# Reshaping a nanobody against ribosomal protein uL24

The binder covers a surface of uL24 where several strands display aromatic and aliphatic side chains, with a short helix on one side and a loop rich in lysine and arginine on the other. The target is a large ribosomal subunit protein from Candidatus Uhrbacteria, and the binder is a 120-residue nanobody.

Target sequence: MTIKTGDNVKILLGKDRGKVGKVVQIFPAYQKVVVEGLNMMKKHLKKRGKQAGKKIEYASPMHISNVALVGKDGKTAGRIGVSTTEKDGKIHKHRVLRHAGAEEVIE

Starting nanobody: QVQLQESGGGLVQAGGSLRLSCAASGSSGILGFMGWYRQAPGKEREQVAGIYLGNSTDYADSVKGRFTISRDNDTVYLQMNSLKPEDTAVYYCAAEEFTDDDDDDDLDYWGQGTQVTVSS

Modelled complex:
């Protein structure tokens, strides 16, 4: 899974379609991400011991097929690719955003 | 079945710090809630701190400003600073699997606990 925490993504489907947010958690085994402030749901926590029951909000996980990586302009969505450079005889890989035949290094 | 393993407990002098860790293994789903609870002898178990998907957090009033909960996927941490003797307790890690249902189930999983002792 090439999406990382800290990436900006655009929501492609659902109630937050078209919104952009920062990835704060990733779950590679399930190909899901959590985007800060988006896909918010409410849950009522039951009383536990002396702790009173309460209502919380959390950002529900989304499948990576429902998000797209966004570039520095905060608008350009594209495909994630990997590009390589050679430094000191060693190969270094870095992520790129590919859109309309162009590449932007995301790191 | 999810298994929770706590570590980092021990003996510390008042004013000191400890960092608890809890690693979850065997999960078949995403853990939507992870948290820390504690129980002192003769007292009921109480929530210390919780962290939810999206990194929203919740703290007991008695630990606000001194304890910090954090999470890295299926591992949860509790940084405990400015410890007081009244913080002496067995600390338990707890977790709940995320479901899409409006399910009202309680926490699914508990660890065995780790002792924290704060001497004066």
């Amino acid at each position: 899974m090439t999406i990382k925490t800290g990436d900006n993504v655009k929501i492609l489907l659902g109630k937050d379609r078209g919104k952009v947010g920062k990835v704060v958690q990733i779950f590679p085994a399930y190909q899901k991400v959590v985007v800060e402030g988006l896909n918010m749901m409410k849950k009522h926590l039951k009383k536990r011991g002396k702790q009173a029951g309460k209502k919380i909000e959390y950002a529900s996980p989304m499948h990576i097929s429902n998000v797209a990586l966004v570039g520095k302009d905060g608008k350009t969505a594209g495909r994630i690719g990997v590009s390589t450079t050679e430094k000191d005889g060693k190969i270094h890989k870095h992520r790129v955003l590919r859109h309309a035949g162009a590449e932007e290094v995301i790191e | 079945q999810v298994q929770l393993q706590e570590s980092g407990g021990g003996l510390v002098q008042a004013g000191g710090s400890l960092r608890l860790s809890c690693a979850a293994s065997g999960s078949s789903g995403i853990l939507g809630f992870m948290g820390w609870y504690r129980q002192a002898p003769g007292k009921e178990r109480e929530q210390v701190a919780g962290i939810y998907l999206g990194n929203s957090t919740d703290y007991a009033d008695s630990v606000k400003g001194r304890f910090t909960i954090s999470r890295d996927n299926d591992t949860v941490y509790l940084q405990m600073n400015s410890l007081k003797p009244e913080d002496t307790a067995v600390y338990y890690c707890a977790a709940e699997e995320f479901t899409d249902d409006d399910d009202d189930d309680d926490l699914d999983y508990w660890g065995q606990g780790t002792q924290v002792t704060v001497s004066s």

All structures and binding outcomes described here are computed, not measured. Residues are numbered sequentially along each chain, without an antibody numbering scheme. Each mutant carries one replacement in the nanobody and is compared with the parent, the best design up to that point.

## The edges of CDR1 and CDR3

The first mutant is S28F, in CDR1, where the serine only grazes target Y30. Predicted affinity is essentially unchanged, and the parent is kept. The phenylalanine also just brushes Y30, so its larger ring apparently finds little surface to bury.

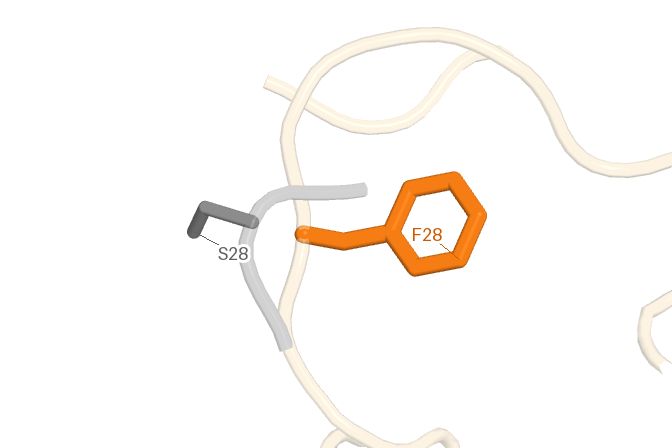
S28F, with the old binder laid onto the new pose and no target residue near enough to draw; close-ups show old side chains in gray, new ones in orange and target residues in blue. Only one of the repeated predictions is pictured each time, with dashes for its possible hydrogen bonds; the description keeps to bonds found in a majority of the models.

E97L replaces a CDR3 glutamate that has no lasting contact with the target. Predicted affinity rises, and this mutant becomes the parent. The leucine makes no lasting contact either, so the contacts do not explain the gain. An effect on the loop's own shape is one possibility.

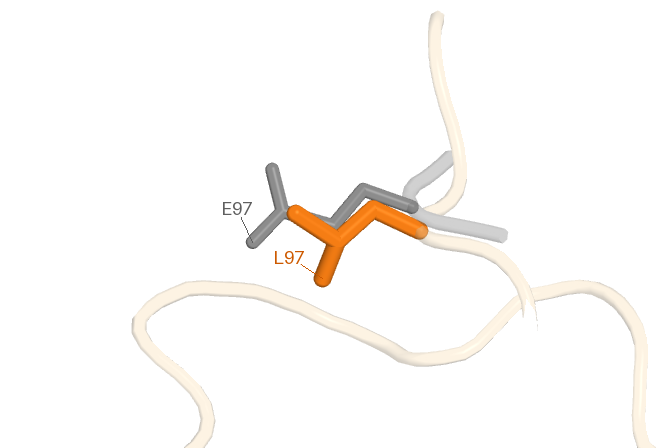
E97L, with no target residue near enough to draw.

## CDR2 and its flanking loops

In CDR2, G54 hydrogen-bonds through its backbone to target Q25. With G54L, predicted affinity falls. The leucine keeps that bond and nestles against target V24, Q25 and V34, but binder L53 loses its backbone pairing with target A59, and binder S56 its hydrogen bond to the backbone of target E57. Making room for a side chain probably pulls CDR2 away from that strand.

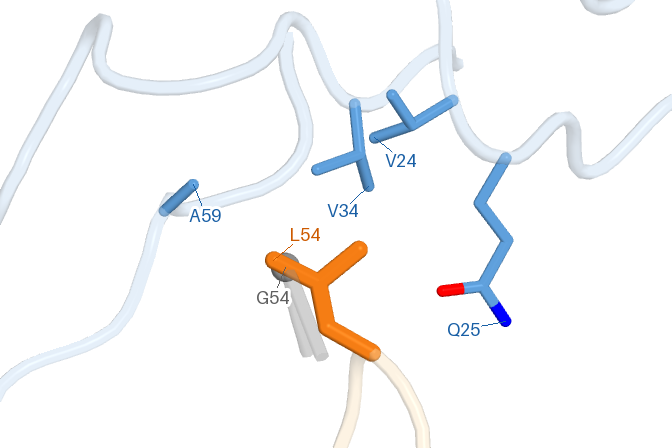
G54L with target V24, Q25, V34 and A59.

S27Y alters another CDR1 serine that lightly touches target Y30. There is no real change in predicted affinity, and the replacement is not kept. The tyrosine finds no consistent partner, suggesting that this position lies outside the useful interface.

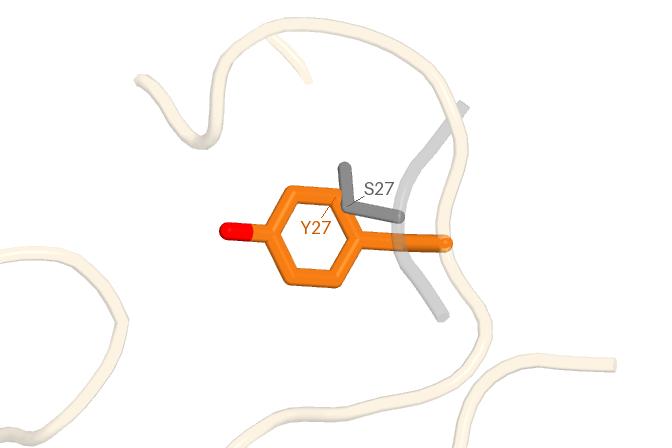
S27Y, with no target residue close enough to show.

T99N exchanges a CDR3 threonine that stays clear of the target for another small polar residue. Predicted affinity holds level, so the threonine remains. The asparagine is likewise unengaged, which fits the neutral result.

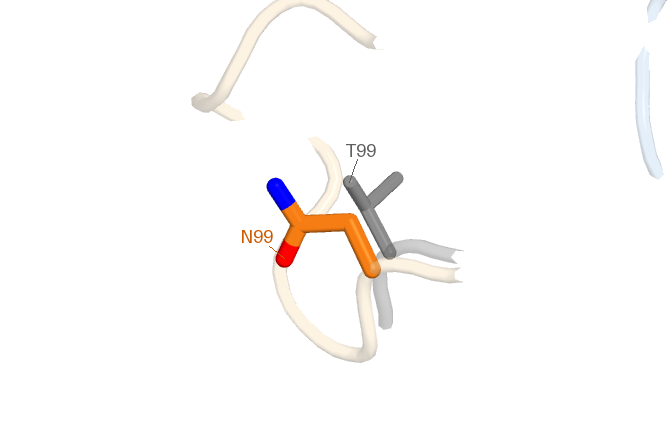
T99N, with no target residue within drawing distance.

N55V changes a CDR2 asparagine that skims target V24 and Q25. Predicted affinity is lower. The valine only grazes Q25, and although binder S27 and Y52 pick up contacts, the bonds from binder L53 to target A59 and from binder G54 to target Q25 disappear. Asparagine readily adopts turn conformations that branched valine resists, so the cost may lie in loop shape.

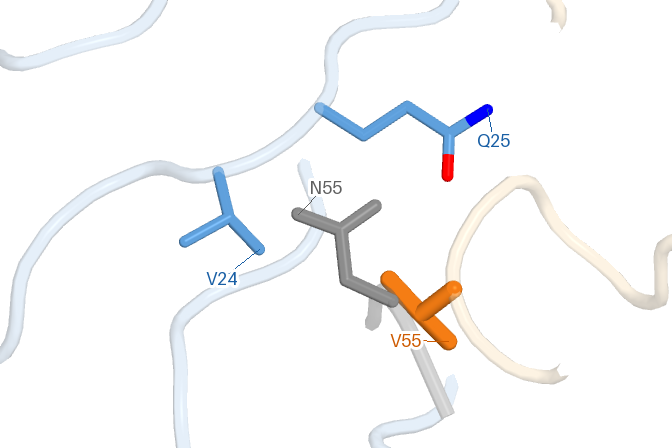
N55V with target V24 and Q25.

D104, in the acidic stretch of CDR3, forms a salt bridge with target K43. The D104S mutant has about the same predicted affinity and is set aside. Serine merely brushes target K43 and K46, so the bridge seems dispensable, perhaps because exposed charges are nearly as well satisfied by water.

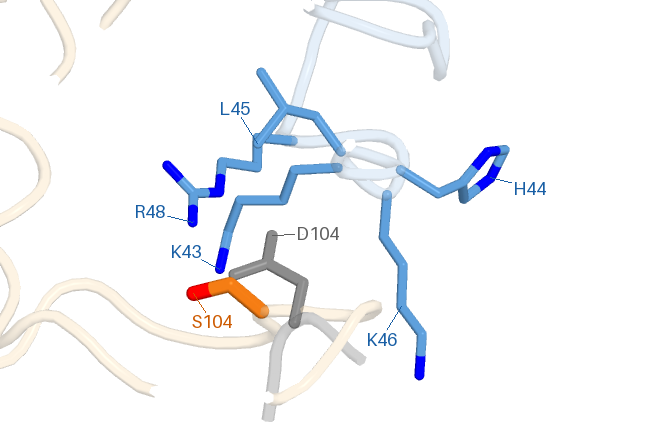
D104S with target K43, H44, L45, K46 and R48.

## Around the central hydrophobic patch

L53Y enlarges a CDR2 leucine that rests against target F27 and P61 and pairs its backbone with target A59. Predicted affinity falls. The tyrosine reaches target F27, V34, Y58 and P61, and new salt bridges form elsewhere, but the A59 pairing is gone. So are binder S56's bond to target E57 and binder I30's contact with target P61. The ring is probably too bulky to let the loop sit flush.

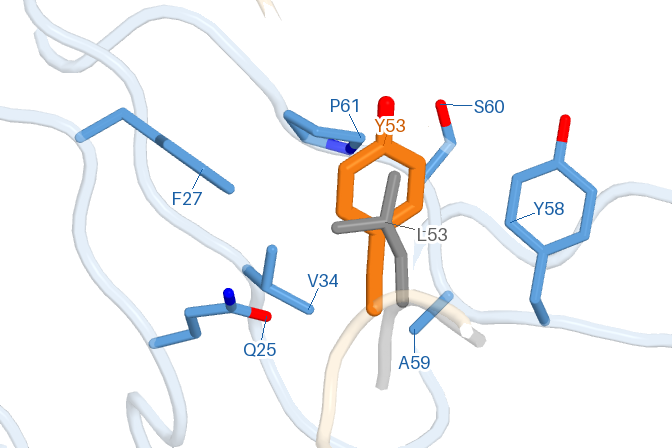
L53Y with target Q25, F27, V34, Y58, A59, S60 and P61.

Next door, binder Y52 lies against target L45 and I56. Y52D lowers predicted affinity. The aspartate touches target Y58 instead, and CDR2 loses its hydrogen bonds to target Q25, E57 and A59. A short, charged side chain is likely a poor cover for this nonpolar surface.

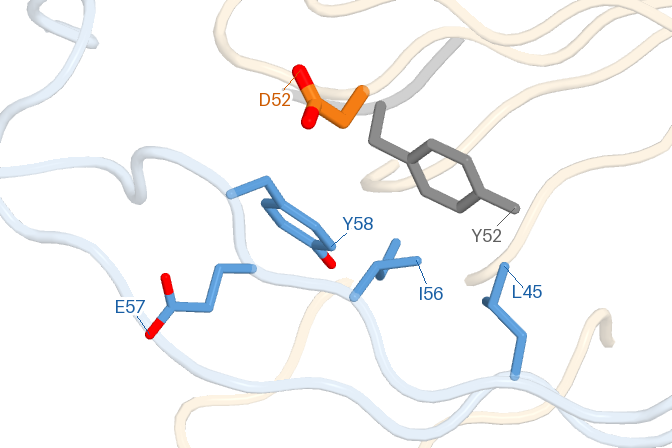
Y52D with target L45, I56, E57 and Y58.

D104E lengthens the CDR3 side chain that bridges to target K43 while keeping its charge. Predicted affinity scarcely moves, and the parent stands. The glutamate loses the bridge and only skims target H44 and K46. As with serine, giving up this ion pair appears to cost little.

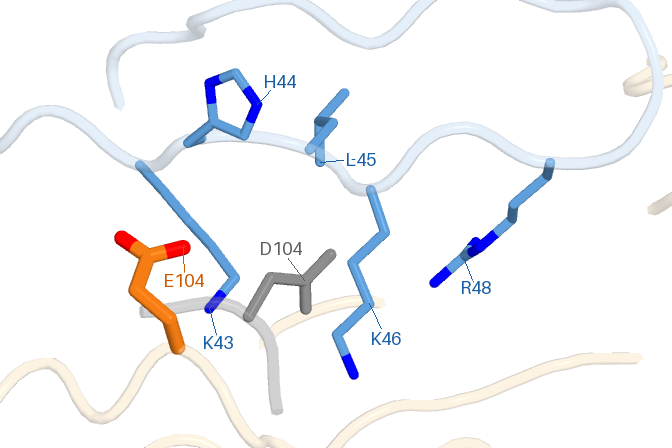
D104E with target K43, H44, L45, K46 and R48.

Y52N puts a neutral amide in place of the ring that covers target L45 and I56. Predicted affinity is lower than the parent's. The asparagine still meets I56 but no longer reaches L45, while CDR2's hydrogen bonds to the target survive. Aspartate's charge is therefore unlikely to be the whole story: both replacements remove a broad aromatic surface.

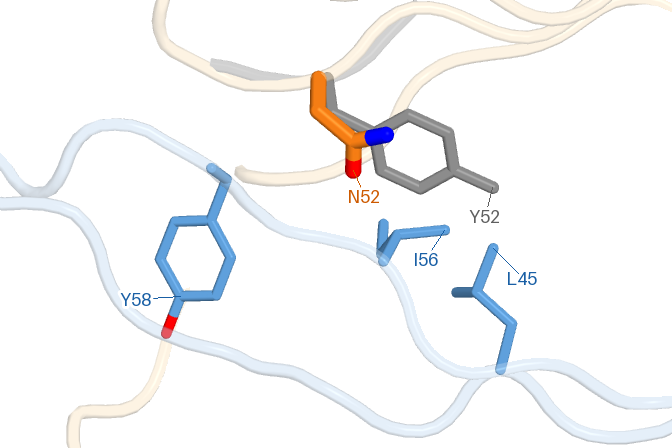
Y52N with target L45, I56 and Y58.

G32F adds a ring at a CDR1 glycine that has no persistent target contact. Predicted affinity is higher, and the replacement is carried forward alongside E97L. The phenylalanine settles against target K43, I56 and Y58. Binder L53 also gains contact with Y58, and binder R71 and E96 engage target Q25 and K43, respectively, though binder Q47 lets go of target Q51. The ring appears to fill a vacant space without displacing CDR2.

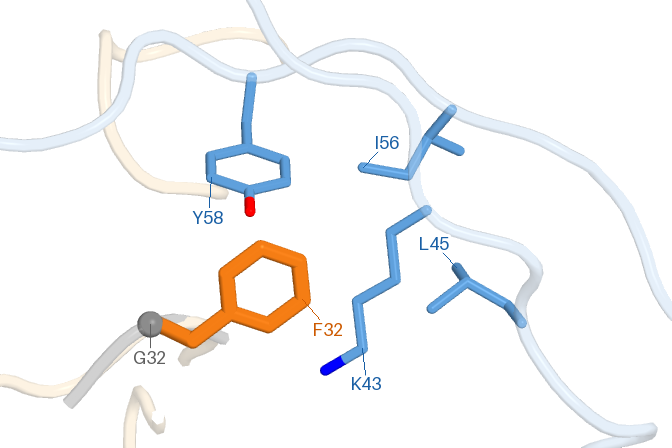
G32F with target K43, L45, I56 and Y58.

G54R places a long, charged side chain on the glycine whose backbone bonds to target Q25. Predicted affinity falls sharply. The arginine retains that bond and leans on Q25, but the links to the backbone of target A59 and E57 break, as they do with leucine. Binder L53 also leaves target F27. New hydrogen bonds to target R48 and Q51 evidently do not make up for an unseated CDR2.

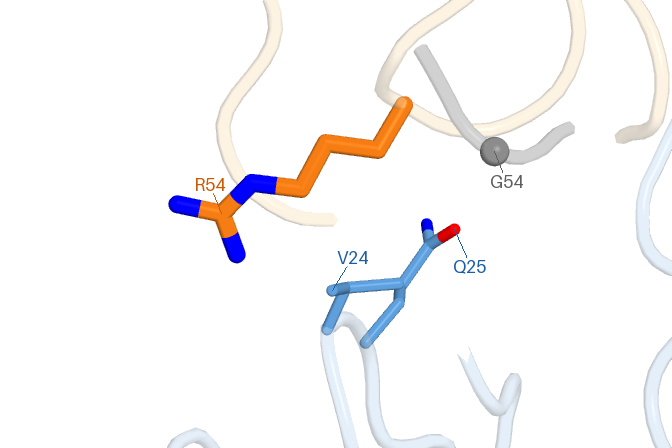
G54R with target V24 and Q25, the old binder laid onto the new pose.

## From the helix to the basic loop

G29V replaces a CDR1 glycine whose backbone hydrogen-bonds to Y30 in the target's helix. Predicted affinity rises, making this mutant the new parent. The valine gives up that bond and only grazes target F27 and Y30. Farther away, binder D105 takes over from D104 in bridging to target K43 and bonds to the backbone of target K46, while binder Q47 regains target Q51. The local contacts do not account for the gain; valine may restrict CDR1 to a better-fitting shape.

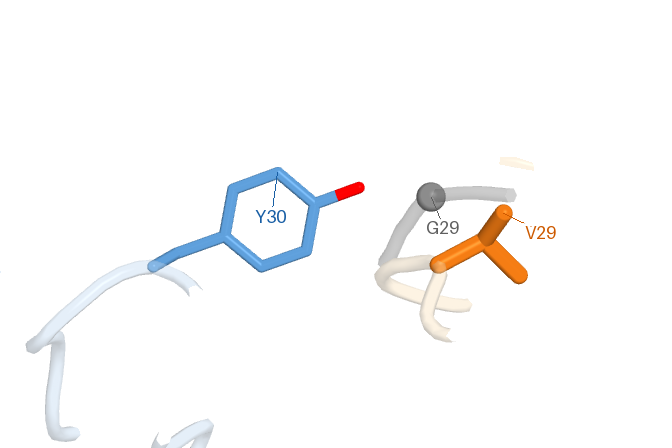
G29V with target Y30.

The neighboring binder residue, I30, sits against target F27, Y30 and P61. With its isomer in place, I30L, predicted affinity is lower. Leucine touches the same residues and adds a backbone hydrogen bond to Y30, while the distant salt bridge from binder D105 to target K43 is lost. These contacts offer no clear explanation, though isoleucine's branching may fit the site more closely.

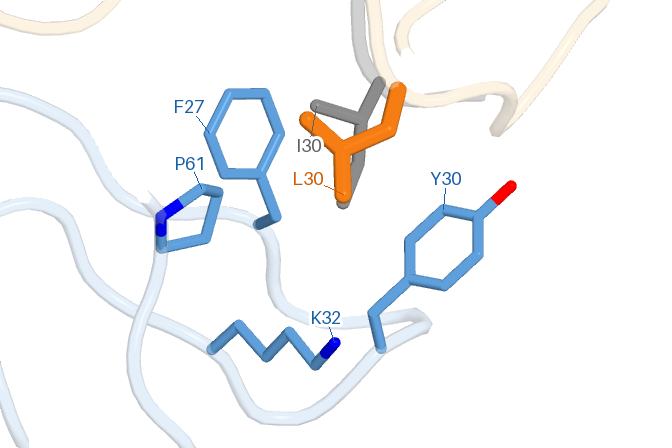
I30L with target F27, Y30, K32 and P61.

G54W brings the largest side chain to the CDR2 glycine bonded to target Q25. Predicted affinity drops steeply. The modelled complex is too uncertain for its contacts to be interpreted. Together with leucine and arginine, the result suggests that this position lacks room for bulk, whatever its chemistry.

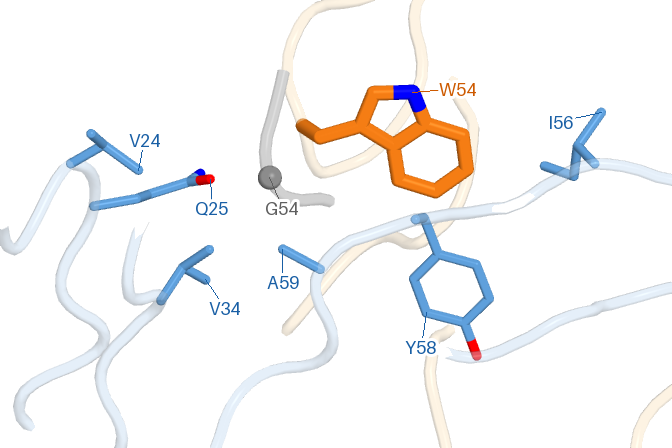
G54W with target V24, Q25, V34, I56, Y58 and A59.

D105L removes a well-connected CDR3 aspartate, which bridges to target K43, touches target L45 and hydrogen-bonds to the backbone of target K46 and, through its own backbone, to target R48. Predicted affinity stays about the same, and the aspartate is retained. The leucine only brushes R48. This stretch may be mobile enough that its individual contacts contribute little.

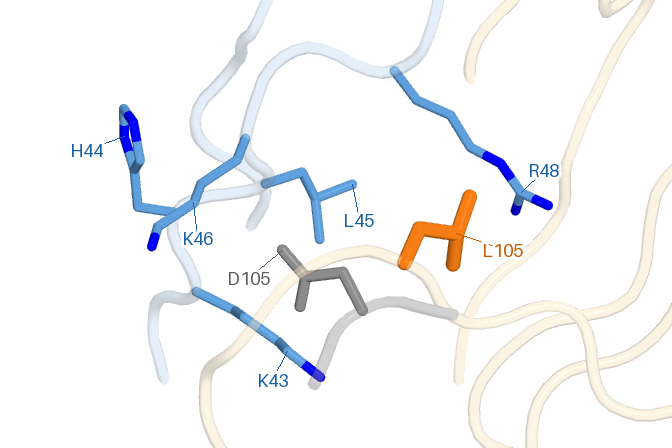
D105L with target K43, H44, L45, K46 and R48.

D101S neutralizes a CDR3 aspartate with no regular partner on the target. Predicted affinity is little changed, so the parent stays. The serine makes no lasting contact, and binder D105's bond to the backbone of target K46 lapses, again at no apparent cost.

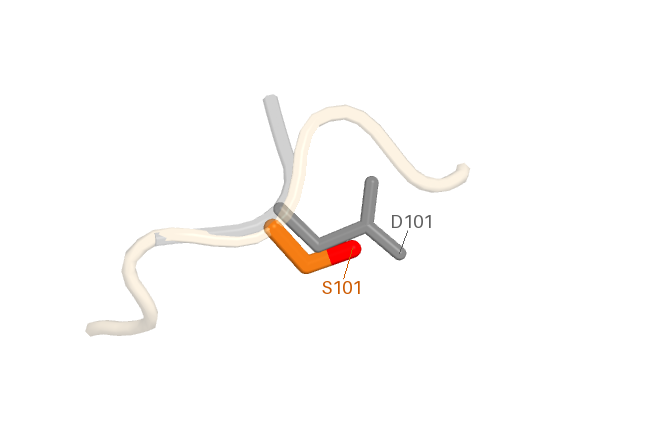
D101S, with no target residue near enough to appear.

## The interface as a whole

The best design carries G29V, G32F and E97L. Its predicted affinity is much higher than that of the starting nanobody, and its interface is modelled with moderate confidence.

Final nanobody: QVQLQESGGGLVQAGGSLRLSCAASGSSVILFFMGWYRQAPGKEREQVAGIYLGNSTDYADSVKGRFTISRDNDTVYLQMNSLKPEDTAVYYCAAELFTDDDDDDDLDYWGQGTQVTVSS

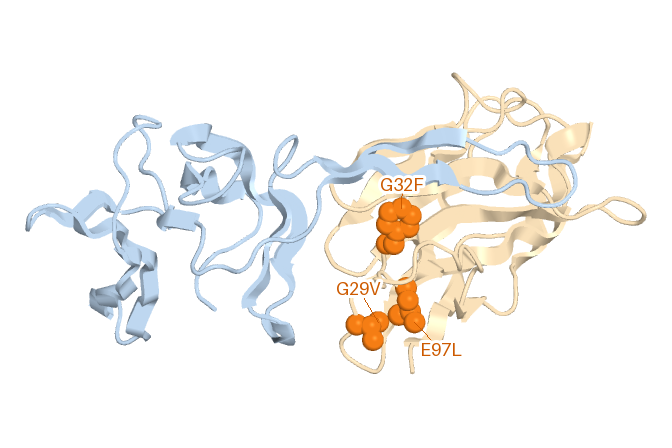
The final complex, with the target in pale blue, the binder in pale orange and side chains that differ from the start as orange spheres.

The predictions favor a binder that covers the target's hydrophobic patch with well-fitted side chains. That means aromatic rings at binder positions 32 and 52, over target L45, I56 and Y58, with isoleucine at 30 and leucine at 53 against target F27 and P61. Binder F98 also covers target Y58 and P61, although it is untested. Valine at 29 and leucine at 97 are favored for reasons the contacts leave open.

The predictions also favor keeping CDR2 seated, with its hydrogen bonds to target Q25, E57 and A59 intact. Keep glycine at binder position 54 and asparagine at 55, and avoid bulky residues at 54, tyrosine at 53 and small polar residues at 52. Added contacts do not appear to repay a loss of backbone pairing.

At the basic rim, binder E96 pairs with target K43 and R48, and binder D58 with target K54, but neither is tested by replacement. Binder positions 27, 28, 99, 101, 104 and 105 tolerate the single changes tried, so predicted affinity seems to depend more on the fit of the hydrophobic center than on any one aspartate in CDR3.